# Shaping a nanobody against a bacterial carrier domain

The target was a carrier domain-containing protein from a Lachnospiraceae bacterium, and the sequence used may represent a single domain of it.

Target sequence: MGEYNNMAQYTRDEIKEKTLKIIHNCVPELDGVEITESSVVNTDMGMDSMNFILVICKIEAEFDIKIPNRQWNRLRTFGQLVDAIEKYSKK

Starting nanobody (VHH): QVQLVESGGGLVQAGGSLRLSCAASGYTSRIMAIGWFRQAPGKEREGVAAMLIDGDLILYADSVKGRFTISRDKGKNTVYLQMDSLKPEDTATYYCAAVVRLGPGGSSDHWGQGTQVTVSS

Backbone model:
């Protein structure tokens, strides 16, 4: 075990599981809704705008990553969100 | 370890203005985002306005766009909500909330105790 054994090398399934927990914690309206990679996790409407910031910030903390702010507007589906997490976790 | 204290609430007539303050103290360098939520009796808590602590992104609920402005005084670790053109439906308890980084792999939510805003017709 190296001195840096908390490097975030998550599989896609692990990323999905952790991200779903964050989404359900922040957006209870989605409880009981099946979320697939094509599901819109709606980040551009009034009530969900604040949840969008919370979700992304919690993701950045959970995975110890930074998703550039200019890309936040492009993360409309769960799959796109997971793709971004995978991309920025490889650093 | 982060503490949030809201102030500035009160009773105001429709069309009036109020400015809410949220003073942050403690280990404030770990705050990632801060914002305002509100809850009226019998309704679910809803987001009003939020910002990344560096100010790069600010978002508003549709119901307050053009009337409310969130801003930050980083010298005082204080976030403000300027509320103009107030309506009776803006009546609620307003809460300041922050997302705080705990360290690798974690964050926590911190909430103030709330400040009451009452808009009379």

The site was mostly helical. It combined nonpolar target residues, including M50, I53, L54, C57, A61 and W72, with polar ones such as S49 and K58. The starting nanobody met it with all three CDR loops and part of its framework. Numbering runs sequentially along each chain, without an antibody scheme.

The structures and outcomes here all came from computational prediction, and none was confirmed by experiment. Each design was built on, and compared with, the best one so far, called the reference.

## 1. L52->F / P104->S

With L52->F / P104->S, predicted binding was essentially unchanged. In CDR2, leucine had rested on the target's W72, whereas phenylalanine lay against I53, I56, C57 and N69. In CDR3, serine lost proline's faint touch on target A61, and binder G105 lost its backbone hydrogen bond to that residue. Gains and losses may have cancelled, and the starting nanobody remained the reference.

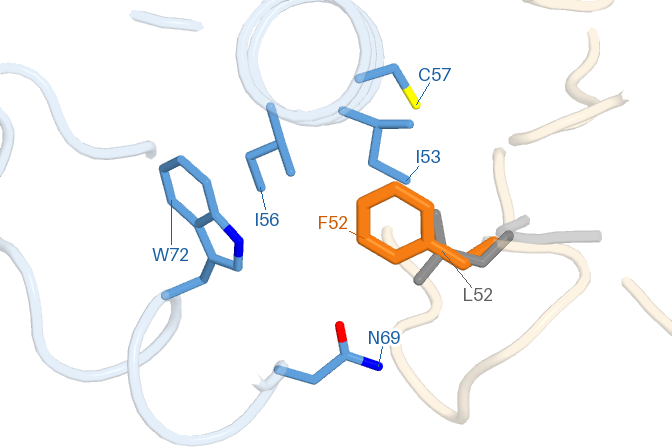
L52->F, with the old side chain in gray, the new one in orange, and target I53, I56, C57, N69 and W72 in blue. The close-ups each come from a single predicted structure, whose polar contacts are dashed; only those that persist from model to model count as bonds in the text.

## 2. L59->T

L59->T improved predicted binding. Leucine at this CDR2 position had packed against target S49 and I53. Threonine kept both, reached M50 and hydrogen-bonded to S49. Its hydroxyl and methyl groups probably suited a spot where polar and nonpolar surfaces meet. Elsewhere, binder D54 gained a salt bridge to target K66, and binder S107 a hydrogen bond to target K58. This design became the reference.

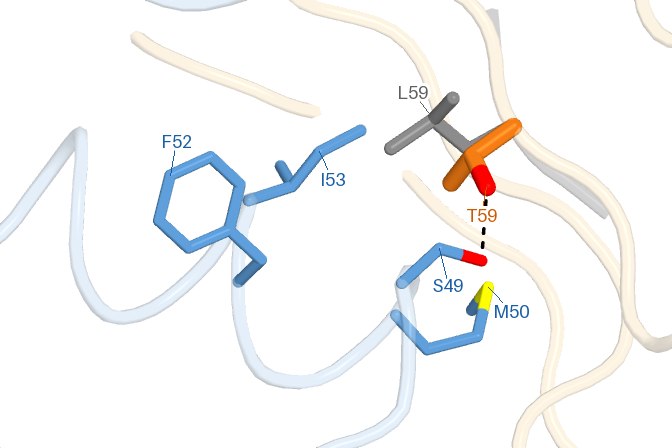
L59->T beside target S49, M50, F52 and I53.

## 3. D54->I / S108->R

Predicted affinity fell with D54->I / S108->R. In CDR2, isoleucine exchanged the salt bridge to target K66 for a backbone hydrogen bond to N69. In CDR3, serine had grazed target K58, while arginine found no stable partner. Losing a charge pair or adding positive charge near a lysine could each have contributed.

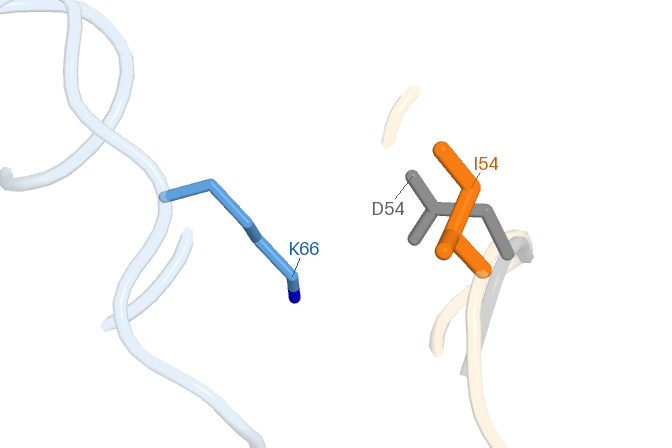
D54->I with target K66.

## 4. M32->K / T59->L

M32->K / T59->L came out far behind in the prediction. In the reference, M32 of CDR1 covered target C57 and A61, and binder T59 hydrogen-bonded to target S49. The new complex could not be modelled reliably. Leucine merely restored the starting residue, so suspicion falls mainly on lysine, which would bring a charge onto a nonpolar patch.

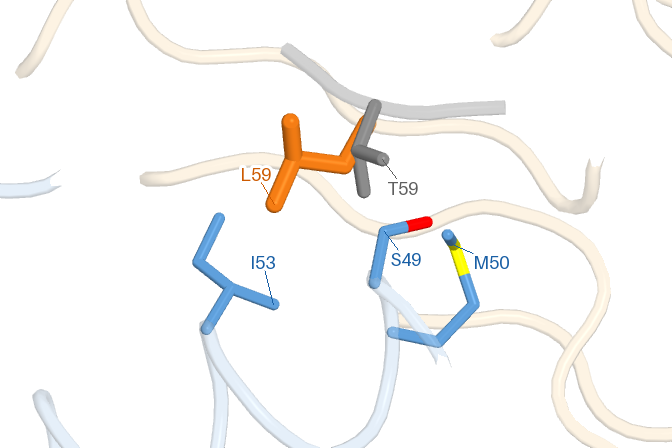
T59->L near target S49, M50 and I53.

## 5. S108->Q

S108->Q left predicted binding about the same. Both serine and glutamine only brushed target K58, suggesting that this CDR3 position offered little for a neutral polar side chain to engage. The replacement was not kept.

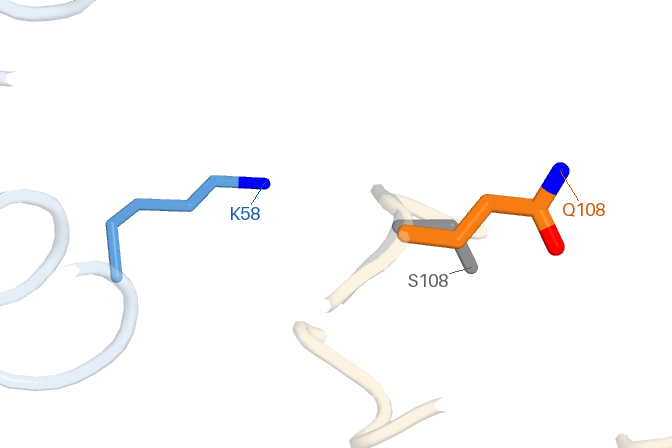
S108->Q next to target K58.

## 6. L52->I / G106->I

L52->I / G106->I was predicted to diminish binding greatly. Binder L52 had lightly touched target I53, C57 and N69, while G106 in CDR3 sat at the edge of target A61. No trustworthy arrangement emerged, so there were no new contacts to interpret. Isoleucine branches close to the backbone and may have strained either loop.

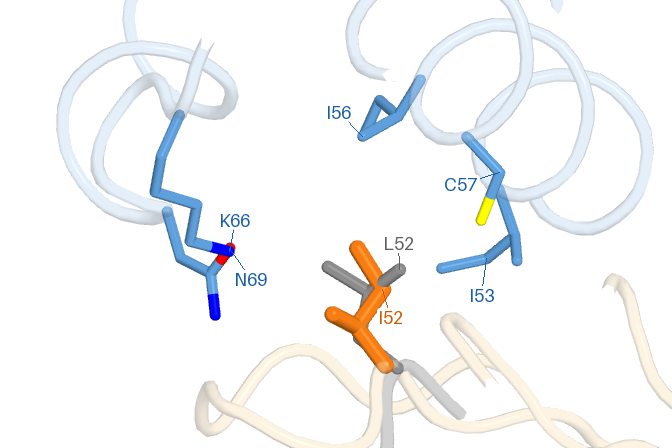
L52->I among target I53, I56, C57, K66 and N69.

## 7. T59->I / G106->K

Predicted affinity dropped sharply with T59->I / G106->K, and the nanobody's placement became uncertain. Isoleucine lacks the hydroxyl that threonine offered target S49, and lysine put a long, charged chain where glycine had skimmed target A61. Either could have been costly.

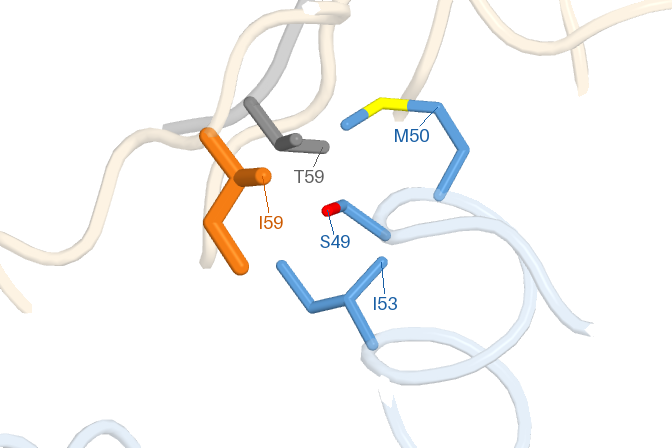
T59->I alongside target S49, M50 and I53.

## 8. M32->Q / G105->P

M32->Q / G105->P was expected to hurt binding severely. Methionine had lain on target C57 and A61, and the CDR3 glycine had just reached A61 and E62. With no dependable model of the new complex, the cause is conjecture: glutamine is more polar than methionine, and proline restricts a backbone that glycine leaves flexible.

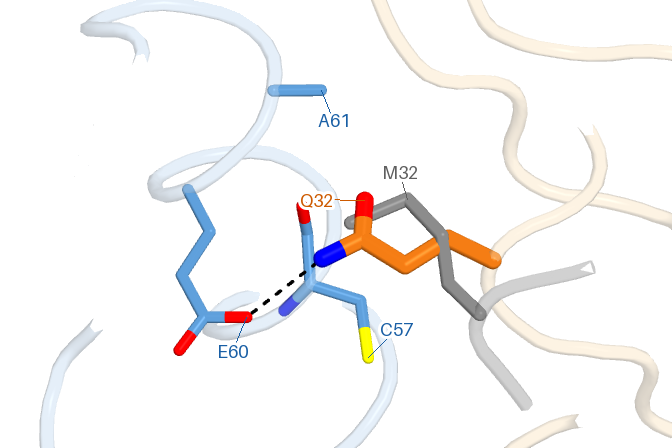
M32->Q with target C57, E60 and A61.

## 9. T59->Y / D109->S

Predicted binding was much reduced by T59->Y / D109->S. Tyrosine brought a large ring to the place where threonine had fitted against target S49, M50 and I53. Serine removed the CDR3 charge that paired with target K58. Crowding and a lost salt bridge are both plausible, though the bound structure was too uncertain to show either.

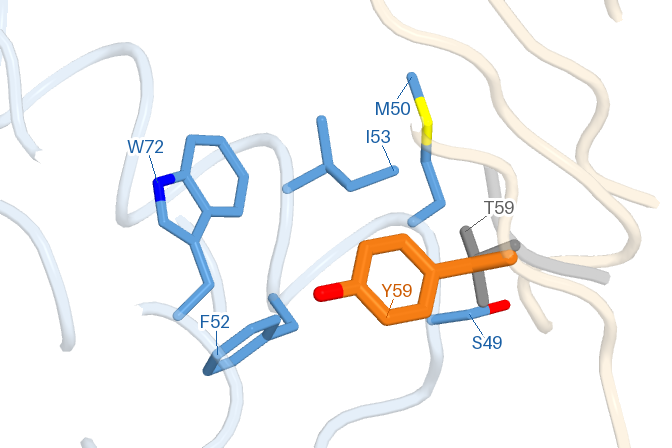
T59->Y near target S49, M50, F52, I53 and W72.

## 10. R101->D / G105->D

R101->D / G105->D caused a steep fall in predicted affinity. Arginine in CDR3 had leaned on target A61, which its replacement hardly reached, and aspartate at 105 lost glycine's light contact with A61 and E62. Binder M32 also left target A61, and binder S107 lost its bond to target K58. New packing on target L54 and W72 did not compensate. The target's acidic E60, E62 and D64 may have repelled the added negative charges.

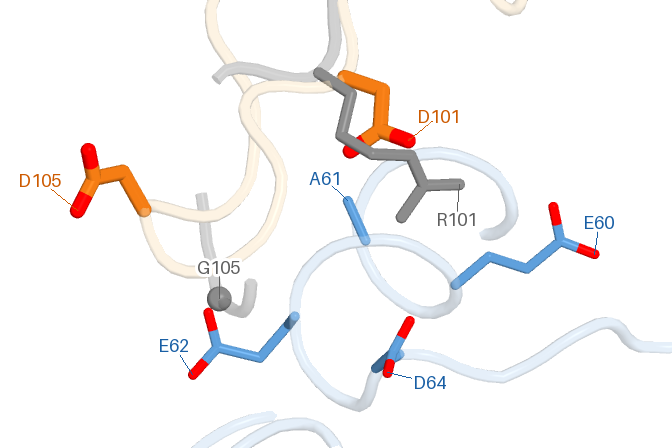
R101->D / G105->D with target E60, A61, E62 and D64.

## 11. L57->F / G105->T

L57->F / G105->T came out behind in the prediction. Phenylalanine in CDR2 kept leucine's contact with target I53 and added W72, while threonine settled against target E62. CDR2 made further gains, including a backbone hydrogen bond to target N69. However, binder T59, V99 and S107 lost their respective contacts with target I53, C57 and K58, so the gains may have come at the expense of the central helix.

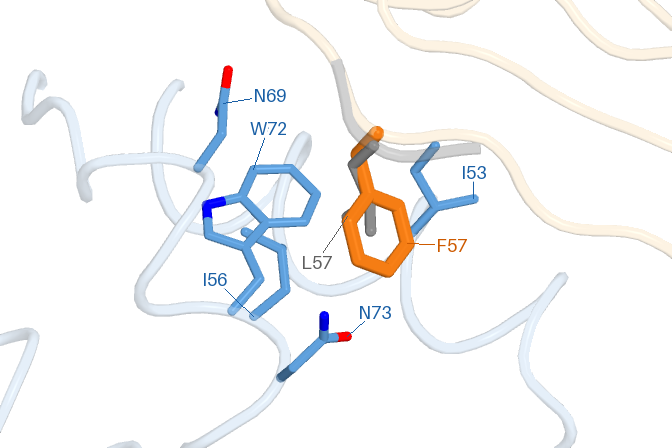
L57->F among target I53, I56, N69, W72 and N73.

## 12. V99->W / D109->Y

V99->W / D109->Y reduced predicted binding. Tryptophan in CDR3 retained valine's contact with target C57 and extended to K58. Tyrosine lay against target L54 but gave up the salt bridge to K58, which also lost its hydrogen bond from binder S107. Extra aromatic surface apparently could not replace those polar interactions.

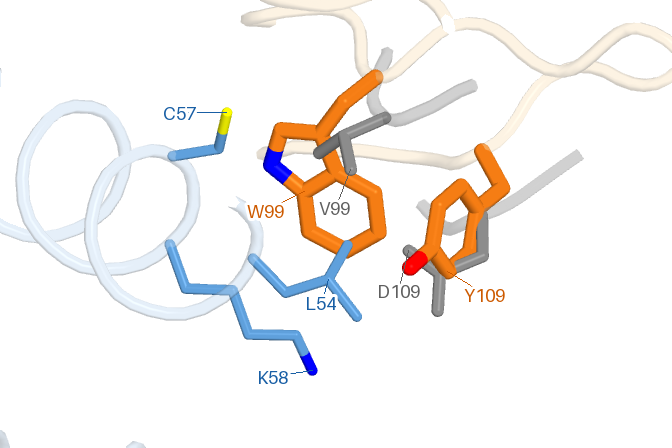
V99->W / D109->Y beside target L54, C57 and K58.

## 13. G106->A

G106->A alone lowered predicted affinity. Glycine and alanine both made only glancing contact with target A61, so the contacts do not explain the result. The loop may need a backbone shape that glycine adopts more easily, which would also fit designs 6 and 7.

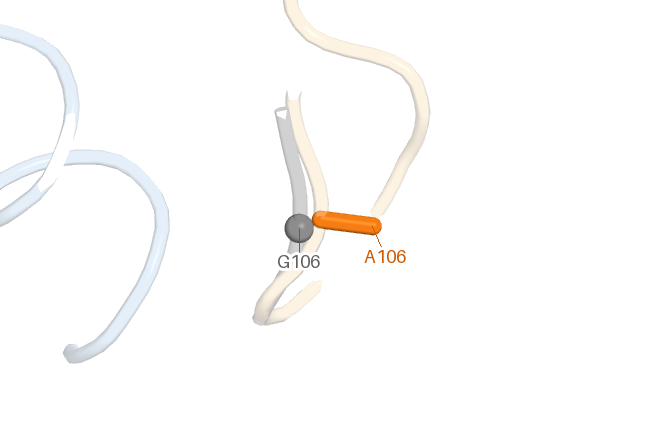
G106->A, with no target residue close enough to be drawn.

## 14. V99->A / G106->S

V99->A / G106->S finished far behind the reference in the prediction, with no reliable bound arrangement. Alanine shortened a side chain that had rested on target C57, and serine displaced the glycine near target A61. Design 13 makes the glycine a likely factor, but lost packing may also have mattered.

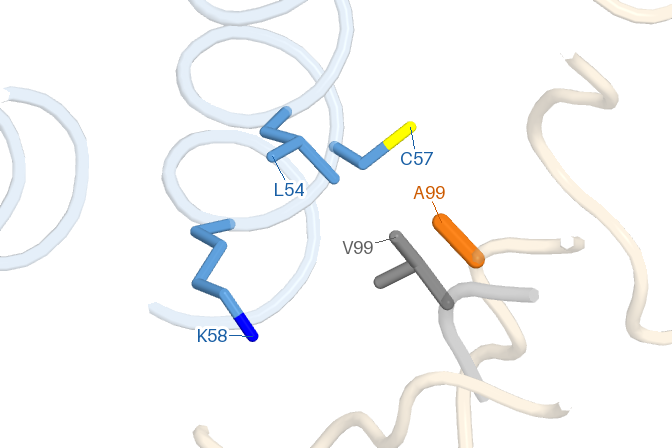
V99->A near target L54, C57 and K58.

## 15. S107->D / D109->I

S107->D / D109->I was expected to hurt binding. Aspartate at 107 packed against target K58 and made a backbone hydrogen bond in place of serine's bond. Isoleucine traded the K58 salt bridge for contact with target M50 and L54. The nanobody shifted, gaining packing on target I53 and W72 while losing contacts at A61 and K66. Moving the negative charge along CDR3 did not recreate the salt bridge.

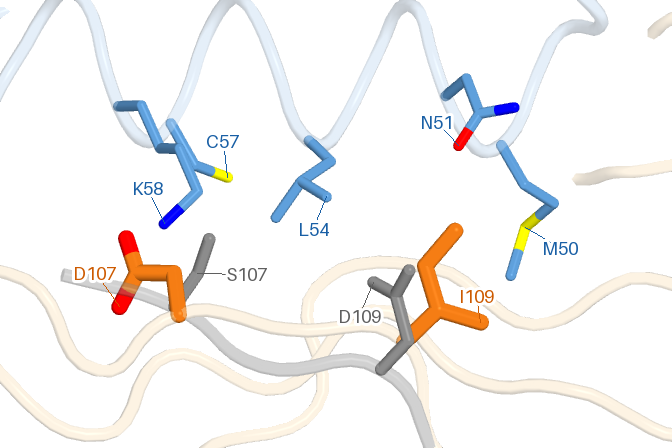
S107->D / D109->I, with the old binder overlaid on the new pose, beside target M50, N51, L54, C57 and K58.

## 16. A50->I / G105->Y

Predicted affinity rose with A50->I / G105->Y. Alanine in CDR2 had contacted target M50, and the larger isoleucine reached L54 as well. Tyrosine lay against target F63 and D64, where glycine had only skirted A61 and E62. Binder L52 and L57 also gained target W72, although some contacts went, including binder S107's hydrogen bond to target K58. Either replacement may have helped by covering more surface, and both entered the reference.

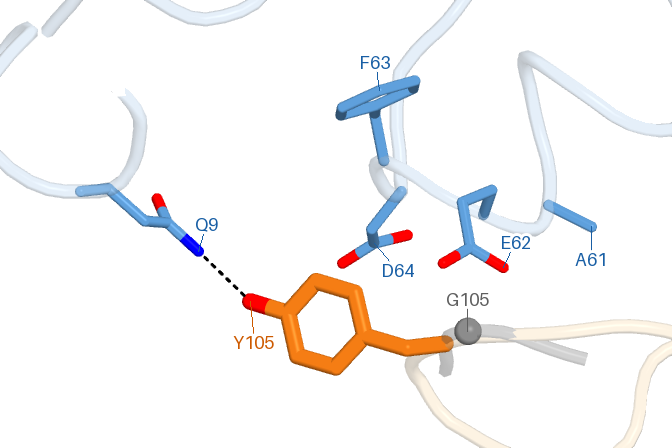
G105->Y with target Q9, A61, E62, F63 and D64.

## 17. A33->V / T59->N

A33->V / T59->N was predicted to boost binding. In CDR1, alanine had scarcely reached target C57, whereas valine packed against both L54 and C57, plausibly filling a gap. Asparagine preserved threonine's hydrogen bond to target S49 and its contacts with M50 and I53, and added packing on S49. Binder I50 also reached target I53. The two effects could not be separated, and the pair was carried forward.

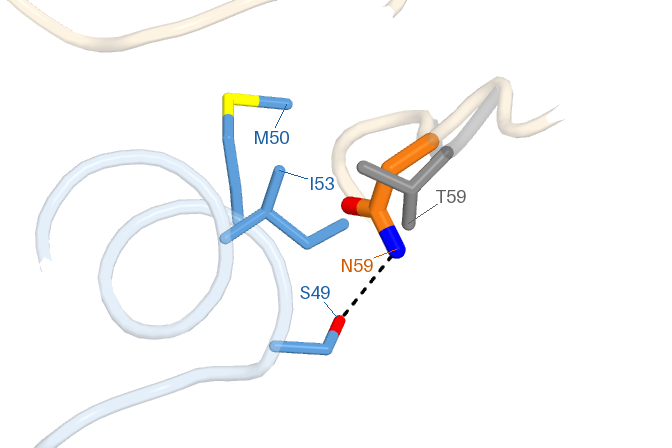
T59->N beside target S49, M50 and I53.

## 18. Y105->F / D109->S

With Y105->F / D109->S, predicted binding was greatly reduced. Phenylalanine kept tyrosine's contacts with target F63 and D64, while serine turned the salt bridge with target K58 into a hydrogen bond. Binder N59 also lost packing on target S49. The missing charge is the likelier cause, since every design lacking D109 did worse, but a role for tyrosine's hydroxyl cannot be excluded.

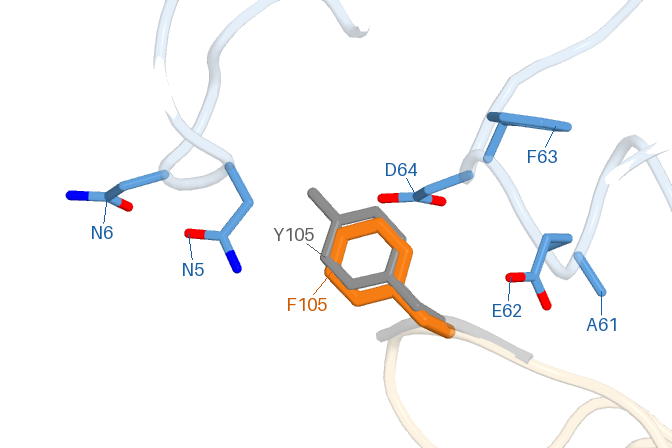
Y105->F among target N5, N6, A61, E62, F63 and D64.

## 19. R101->V

R101->V by itself cut predicted affinity sharply. Arginine had packed against target A61, but valine only grazed it, and binder M32 lost its contact there too. Arginine's length probably helped cover this patch. Its charge may also have suited the acidic surroundings, although it formed no salt bridge in the reference.

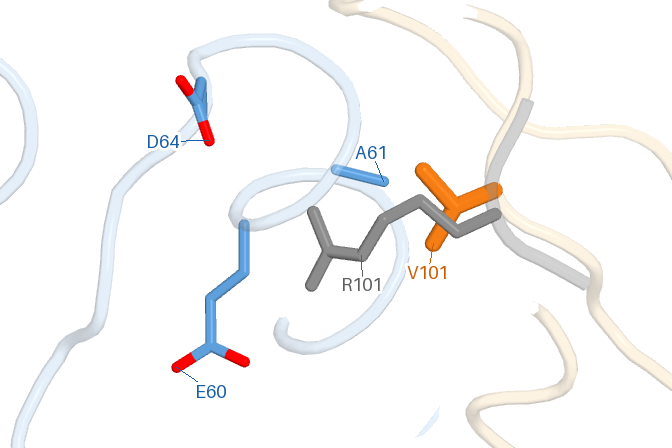
R101->V near target E60, A61 and D64.

## The final design and what the target wants

Design 17 was the best overall and came out far ahead of the start in the prediction. It carried A33->V / A50->I / L59->N / G105->Y.

Final nanobody: QVQLVESGGGLVQAGGSLRLSCAASGYTSRIMVIGWFRQAPGKEREGVAIMLIDGDLINYADSVKGRFTISRDKGKNTVYLQMDSLKPEDTATYYCAAVVRLGPYGSSDHWGQGTQVTVSS

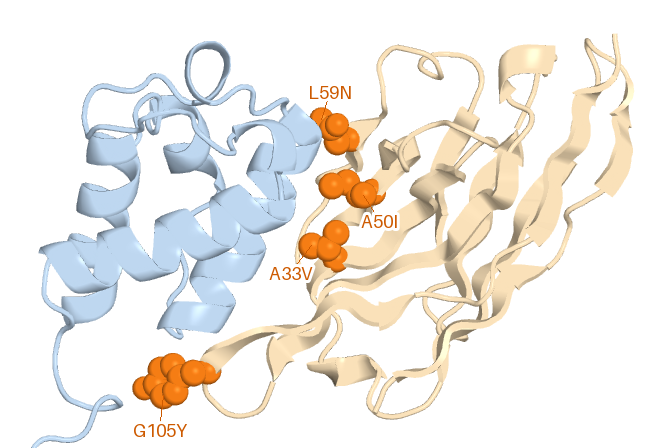
The final complex, with the target in pale blue, the binder in pale orange, and side chains that differ from the start as orange spheres.

The predictions favor nonpolar side chains of moderate size over the target's central helix. Binder M32, V33 and I50 together covered target M50, I53, L54, C57 and A61, while binder L52 and L57 reached target W72. At binder position 59, they favor a compact polar residue, threonine or asparagine, that can hydrogen-bond to target S49. Of the gains, only L59->T was tested alone.

In CDR3, the predictions favor valine at 99, arginine at 101 against target A61, and tyrosine at 105 against target F63 and D64. They also favor glycine at 106, whose backbone hydrogen-bonded to target A61 in the final model, and aspartate at 109 to pair with target K58.

The clearest things to avoid are replacing binder G106 and shortening R101, since single replacements at each reduced predicted binding. Paired replacements also argue, less directly, against polar residues at binder position 32, negative charges facing target E60 to D64, and giving up the salt bridge to target K58 for more nonpolar contact.